Q: What chemical problem does this site pose?

A: On YciE, a ferritin-like metal-binding protein from Alphaproteobacteria, a binder must cover a helical surface of leucines, phenylalanines and alanines while accommodating the polar and charged groups among them.

Q: The target sequence is: MAKTISAKDVFLSGLRNAHAMEKQALAIMQPQVNRLQHYPEVSALLQRHIEETEGQLRRLDEVLEQVDASASGFKDTATALSGTLAALGHTMADDEILKNTFANHAFENFEIAAYVSLITTADLCGASSATLLLQQNLDEERRMAAALHDSIEAVTRRYVELGGSDERADI

The starting minibinder, 85 residues long, is: SKIEELEAFVEESVERLRGARDLEELDSIFMDAMMEMHLNSLEAGVDDDPEEGDRRYELAIAYQGELFLVYKNRASELAEEEAAQ

Computed backbone of the complex, before any changes:
């Protein structure tokens, strides 16, 4: 009976999950950036964070090489994600800014929790060399979550303001 | 089975998300559900049956996307209800 789960097993699974999570983040953000006509601050924030997320994927790949965890499981993850990523992208492209702002913020908070857990398991299994790279990812997610939260008031005000005019409030 | 339990949890979570009465409750339900999928994917990595584990992993990841979209739709409904009052 496999009741014993080692810290290393949790860490390796968490790396696989973090990699999938960052692919989902790109699928959430990329369709929004070019669409936002009336919210240039949000568009710029998303564009900058897409670059950060691409860097986070590179850091995750580096950690995976350090721990030699580039097993077949990651190939299966990429296949499993393809349909999910397409659905996310389609929906984010079609939906209005206020819906997407709430969703963007919620997803970033999930990422923060996942990275705190992942860094904790890295410490527990002695993968201390990975911790610096993972902490950089976490710091970036915390900054993005705060920026998205701080943007809610301005987005809401502009949405209501444009709703009283001939302008498209939802972009 | 673990997959049947996963499916039942997600069905319940979707109903709870759709019934959330404010953003604070919605956020709490969402975070709990996403972390449950995270835990399922971790456990899938140590499953004695690799094909069962792979299937469970794939489902947990797909359900995170579904839960995210249900959350987004409910958040929009709550914002619209607030504006109508």
């Amino acid at each position: 009976m496999a009741k014993t789960i080692s810290a290393k097993d949790v860490f390796l699974s968490g790396l696989r999950n973090a990699h999938a999570m960052e692919k989902q983040a790109l699928a959430i953000m990329q369709p929004q950036v070019n669409r936002l006509q009336h919210y240039p601050e949000v568009s710029a924030l998303l564009q900058r964070h897409i670059e950060e997320t691409e860097g986070q994927l590179r850091r995750l790949d580096e950690v995976l090489e350090q721990v030699d965890a580039s097993a077949s499981g990651f190939k299966d993850t990429a296949t499993a994600l393809s349909g999910t990523l397409a659905a996310l992208g389609h929906t984010m492209a079609d939906d209005e800014i206020l819906k997407n702002t709430f969703a963007n913020h919620a997803f970033e908070n999930f990422e923060i929790a996942a990275y705190v857990s992942l860094i904790t398991t890295a410490d527990l299994c002695g993968a201390s060399s990975a911790t610096l790279l993972l902490q950089q990812n976490l710091d970036e997610e915390r900054r993005m979550a705060a920026a998205l939260h701080d943007s809610i008031e301005a987005v809401t005000r502009r949405y209501v303001e444009l709703g009283g005019s001939d302008e498209r409030a939802d972009i | 089975s673990k997959i049947e339990e996963l499916e039942a949890f997600v069905e319940e979570s979707v109903e709870r998300l759709r019934g959330a009465r404010d953003l604070e409750e919605l956020d709490s339900i969402f975070m709990d559900a996403m972390m449950e999928m995270h835990l399922n994917s971790l456990e899938a990595g140590v499953d004695d049956d690799p094909e069962e584990g792979d299937r469970r992993y794939e489902l947990a990841i797909a359900y995170q996307g579904e839960l995210f979209l249900v959350y987004k739709n409910r958040a929009s409904e709550l914002a619209e209800e607030e504006a109508a009052q």

What are the answers based on?

A: Every structure is modelled, and every verdict on binding is computed from the modelled interface rather than measured.

Q: Binder K72 lies against target T91, M92 and A103, forming a salt bridge with D95 and a hydrogen bond to N100. What does K72->M do?

A: It is predicted to impair binding, and no reliable pose emerges. Methionine keeps a long chain but lacks the charged tip, which may leave those polar partners unsatisfied.

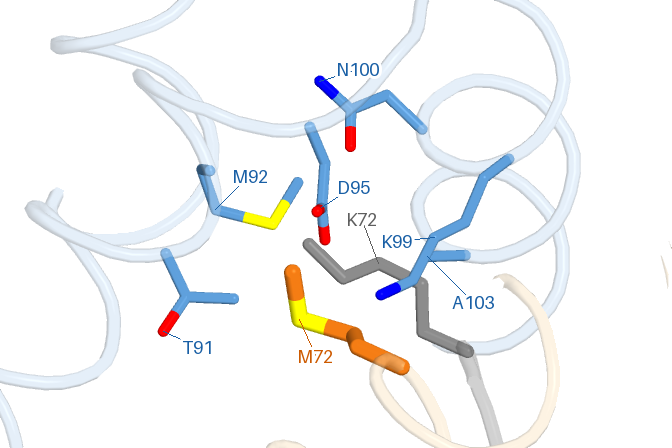
K72->M near target D95 and N100, with the old side chain gray, the new one orange and target residues blue. Here and below, any dashes link polar atoms that lie close in one sampled model; the text follows the consensus of the predictions, so the two can differ.

Q: Binder F68 nestles among target I28, L88, M92, A103 and F107. What about F68->N?

A: Predicted binding is greatly reduced, and the placement becomes uncertain. A small polar amide probably cannot replace a ring in this hydrophobic pocket.

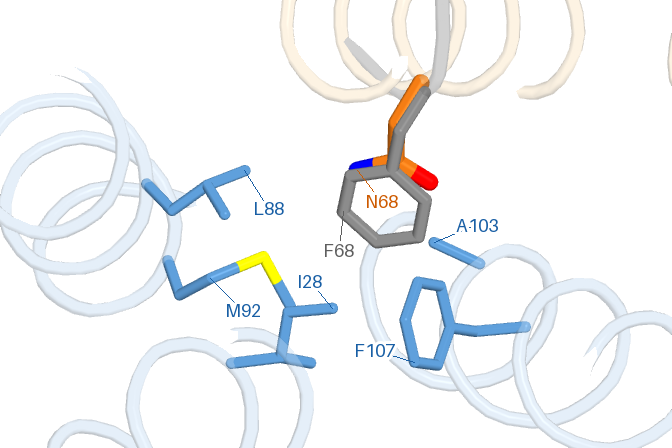
F68->N, overlaid on the earlier pose, among target I28, L88, M92 and F107.

Q: Binder M31 contacts target N109 and F110, M34 contacts F110, and K72 pairs with D95. What if M31->S, M34->I and K72->N come together?

A: The variant scores far below the starting design and has no dependable pose. Lost hydrophobic cover and a lost salt bridge could both contribute.

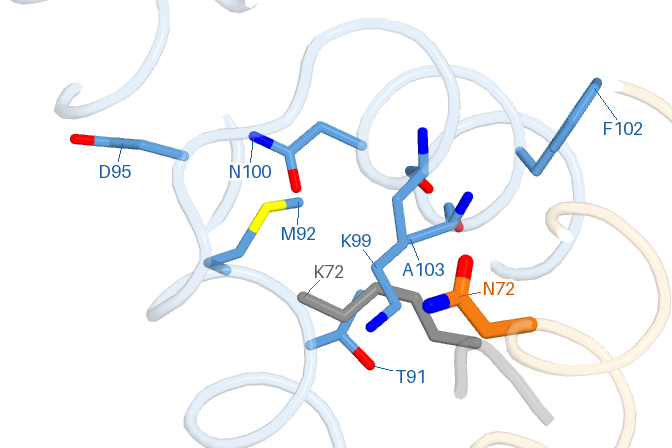
K72->N near target T91, D95 and N100.

Q: Binder S41 hydrogen-bonds to target N17. How does S41->Y fare?

A: Predicted binding is reduced. The model cannot place the binder with confidence; tyrosine may be too bulky here.

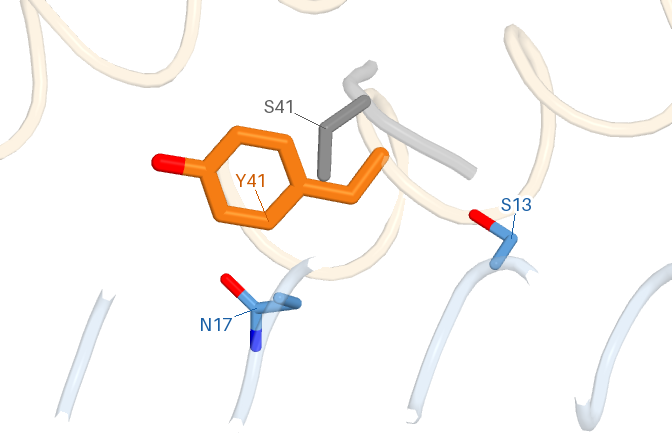
S41->Y beside target S13 and N17.

Q: And S41->A, with D47->S in a loop lacking steady target contact, and A79->F where alanine grazes target F102?

A: This is predicted to improve binding, and the variant becomes the current lead. F79 rests against target L98 and F102, A41 brushes S13, R16 and N17, and S47 skims K3. Binder H38 gains a backbone hydrogen bond to target N17, and binder D54 a salt bridge with target K75. The added hydrophobic cover plausibly helps, though no substitution is isolated.

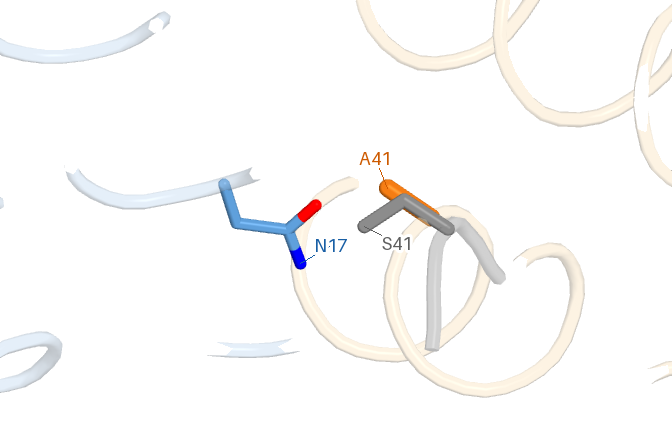
S41->A beside target N17.

Q: Binder M31 meets target N109 and F110, while A62 just reaches T84. What follows from M31->L and A62->K?

A: The variant scores above the current lead and replaces it. L31 keeps F110, K62 hardly touches T84, and binder E80 loses a salt bridge with target K99. These contacts do not explain the gain.

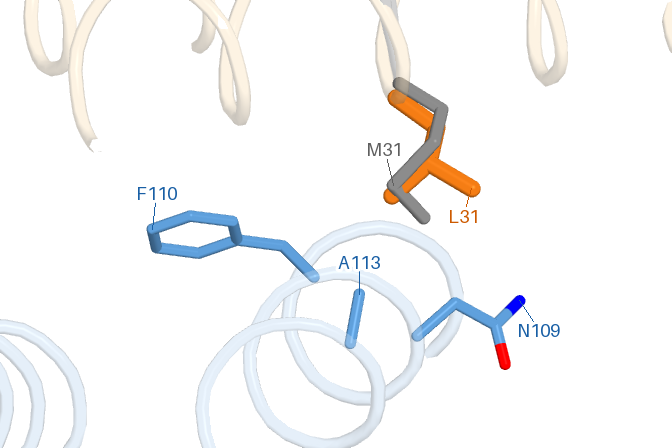
M31->L near target N109, F110 and A113.

Q: Binder M34 now lies against target F107 and F110, and loop residue D48 grazes K3. What about M34->I with D48->E?

A: Predicted binding is sharply reduced. E48 sits closer against target K3, but I34 retains only F110. Branched isoleucine may lack methionine's reach toward F107.

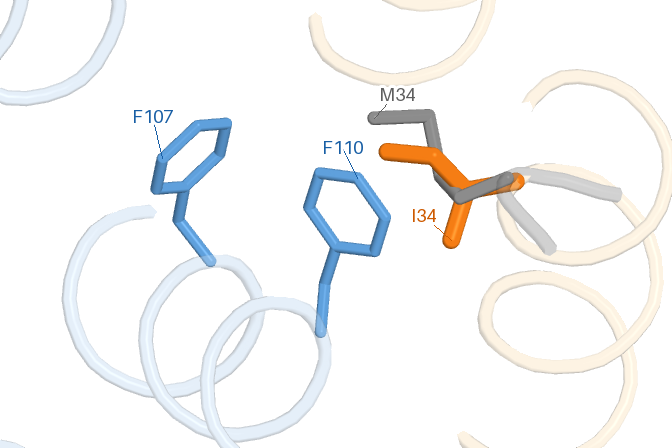
M34->I beside target F107 and F110.

Q: Binder F30 covers target A106, and F79 contacts L98. What do F30->A and F79->I do?

A: They are predicted to impair binding severely. A30 makes no steady contact, and I79 meets target F102 instead of L98. Binder L31, F68 and Y71 also lose contacts, although E80 regains its salt bridge. Removing the rings probably loosens the hydrophobic interface.

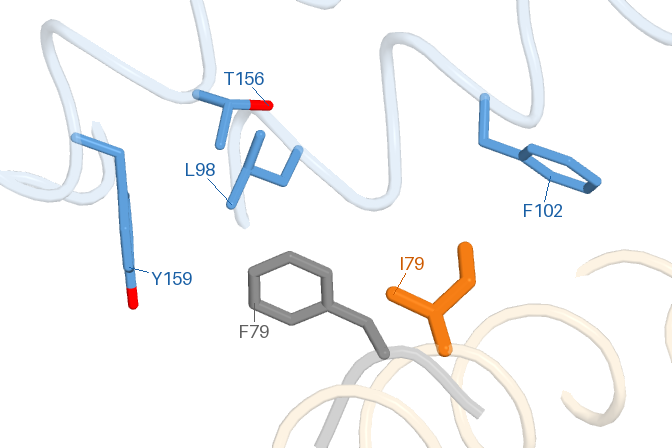
F79->I near target L98 and F102.

Q: Binder Y57 leans on target T77. What happens with Y57->R?

A: Predicted binding is improved, making this the current lead. R57 stays against target T77 and hydrogen-bonds to T77, N17 and the backbone of R16. Binder A41 gains a backbone hydrogen bond to target N17, while binder H38 loses target N17 and F110. Arginine's long reach and hydrogen-bond donors seem to suit this polar patch.

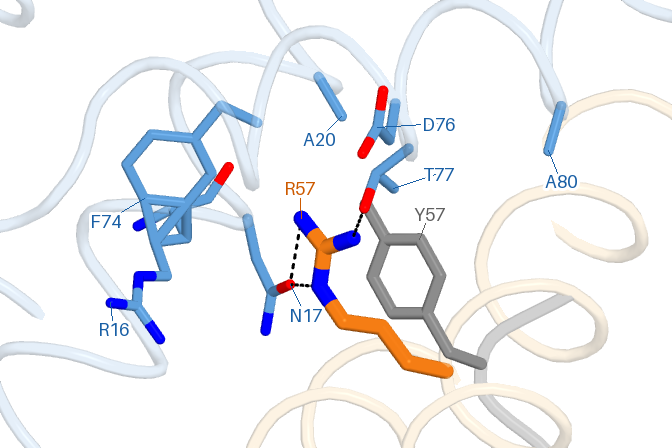
Y57->R near target R16, N17 and T77.

Q: Binder E58 touches target A80, and K72 still bridges to D95. What about E58->D with K72->A?

A: The pair scores above the current lead and is carried forward. D58 keeps target A80, while A72 gives up lysine's partners and touches K99. Binder H38 now hydrogen-bonds to target S117, Y71 bonds to the F102 backbone, and L69 reaches A87, though A41 loses its bond to N17. Alanine may let the helix settle in a way the longer methionine does not, but the backgrounds differ and D58 may contribute.

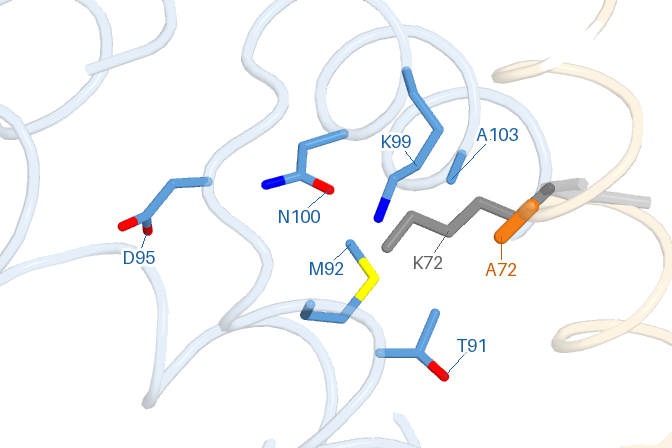
K72->A near target D95, K99 and N100.

Q: Binder D27 grazes target A106, F30 covers it, and L42 rests on S13 with a backbone hydrogen bond. How do D27->E, F30->W and L42->I fare?

A: Predicted binding is much reduced. W30 spreads over target A106, F107 and F110, E27 remains marginal, and I42 keeps only the backbone bond. Binder M34 loses target F107, Q64 loses F110, and H38 loses its S117 bond, suggesting that tryptophan crowds its neighbours.

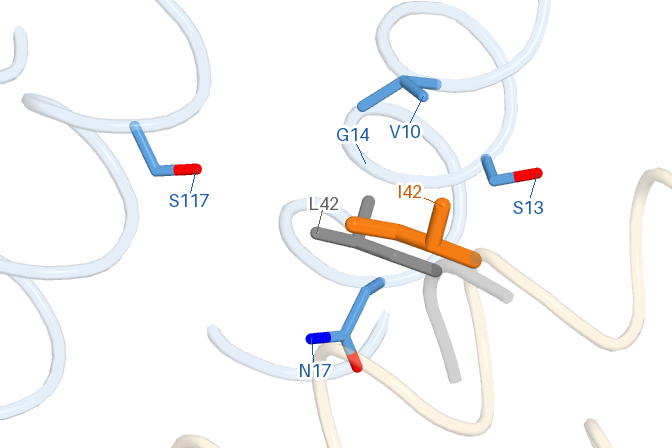
L42->I near target S13 and N17.

Q: What about just D27->E and F30->W, both by target A106?

A: This also scores far below the current lead, so the loss does not require L42->I. W30 again takes target F107 from binder M34, and binder Y71 loses target F102. E27 has no steady contact, making the larger ring the likelier cause.

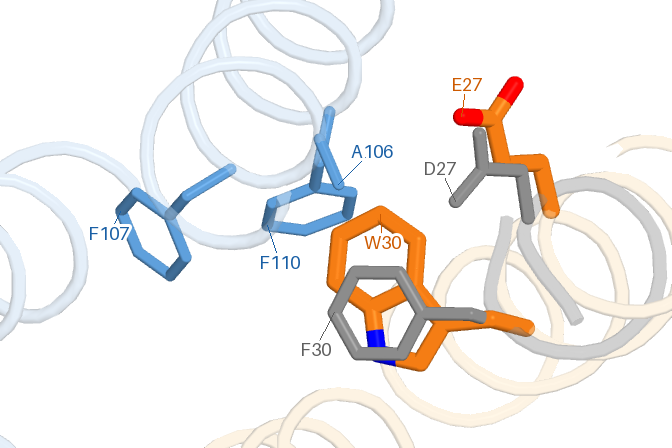
F30->W and D27->E, with target A106, F107 and F110.

Q: Binder D58 touches target A80, and A72 touches K99. What do D58->T and A72->T do?

A: They are predicted to impair binding. T58 keeps target A80, T72 meets T91 instead of K99, and the hydrogen bonds from binder H38 and Y71 disappear. Branching close to the backbone may disturb how the helix sits.

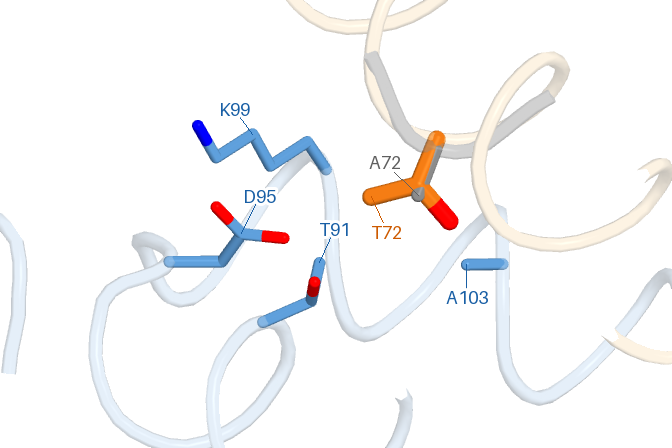
A72->T near target T91 and K99.

Q: Binder Q64 contacts target F110, L69 contacts A87, L88 and T91, and F79 contacts L98, K99 and F102. What about Q64->N, L69->S and F79->Y?

A: Predicted binding is heavily reduced, with no trustworthy pose. Each substitution shortens a side chain or adds polarity against largely hydrophobic surface, so any could be responsible.

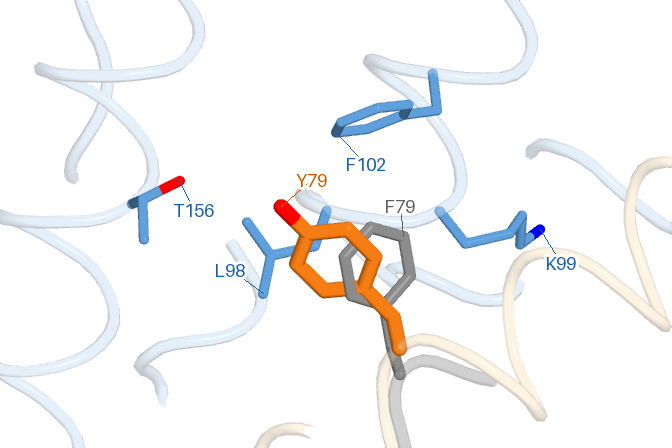
F79->Y, overlaid on the earlier pose, near target L98, K99 and F102.

Q: Binder M34 spans target F107 and F110, A41 makes a backbone hydrogen bond to S13, and V46 contacts K3, I5, D9 and V10. What follows from M34->Y, A41->G and V46->A?

A: The variant scores far below the current lead, and the pose changes. Y34 lies against target F110, A113, A114 and S117, while G41 only skims V10 and A46 skims I5. Added bulk at one spot and lost grip at another may shift the binder.

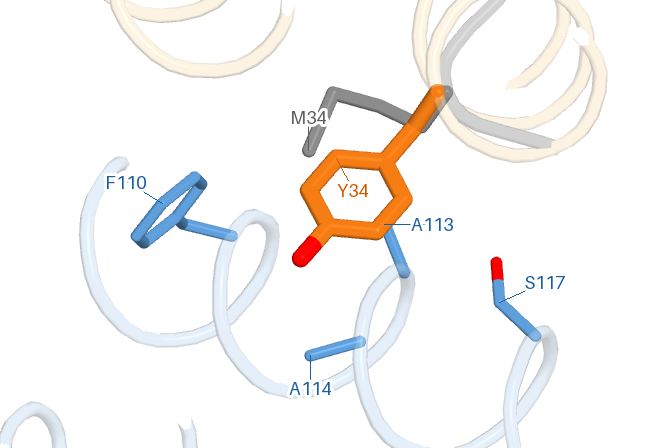
M34->Y, with the old binder overlaid on the new pose, near target F110, A113, A114 and S117.

Q: Binder M35 touches target F110 and A113, and F79 covers L98, K99 and F102. What about M35->F with F79->A?

A: Predicted binding is greatly reduced. F35 keeps the same partners, but A79 only grazes target F102, and binder H38 and Y71 lose their hydrogen bonds. The missing ring at 79 is a plausible cause, though F35 may share responsibility.

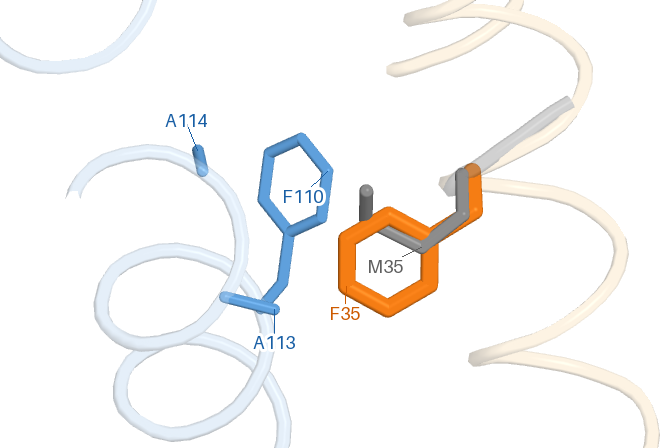
M35->F beside target F110, A113 and A114.

Q: Binder L42 rests on target S13, and K62 just reaches T84. What do L42->G and K62->R do?

A: They are predicted to impair binding severely, leaving the pose unresolved. Glycine removes the side-chain contact and may destabilize the helix, making it the likelier cause.

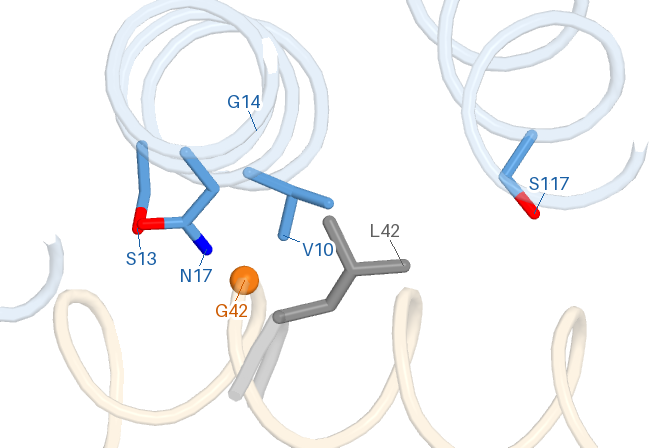
L42->G near target V10, S13 and N17.

Q: Which design comes out best overall?

A: The one carrying M31->L, S41->A, D47->S, Y57->R, E58->D, A62->K, K72->A and A79->F. It scores far above the start, with a confidently predicted interface.

Its sequence is: SKIEELEAFVEESVERLRGARDLEELDSIFLDAMMEMHLNALEAGVSDDPEEGDRRRDLAIKYQGELFLVYANRASELFEEEAAQ

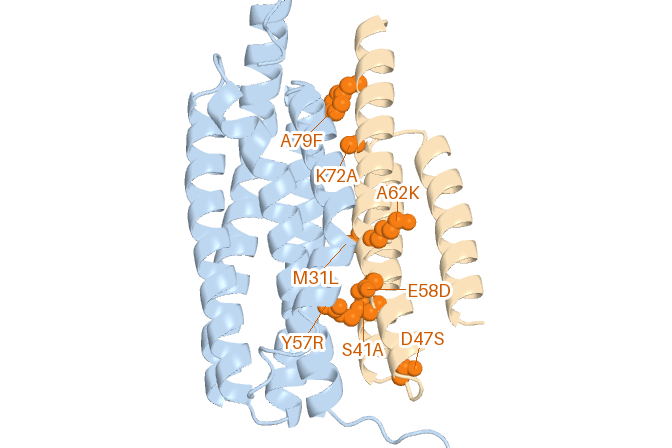
The final complex, with the target pale blue, the binder pale orange and side chains that differ from the start as orange spheres.

Q: What does this target want from a binder?

A: The predictions favor well-fitted hydrophobic side chains with polar contacts alongside. The clearest single-substitution evidence supports binder F68 in the pocket by target L88 and F107, and binder R57 donating hydrogen bonds near target N17.

Combined substitutions suggest keeping phenylalanine at binder 30 and 79, against target A106 and L98/F102, and flexible methionine at binder 34, across target F107 and F110. They also favor alanine at binder 41 and 72, and aliphatic side chains at 42, 46 and 69. Hydrogen bonds from binder H38 to target S117 and binder Y71 to the target F102 backbone accompany the best design.

The predictions disfavor a small polar residue at binder 68 and tyrosine at 41 and, less certainly, tryptophan at 30, isoleucine at 34, smaller side chains at 79 and glycine in the contact helix.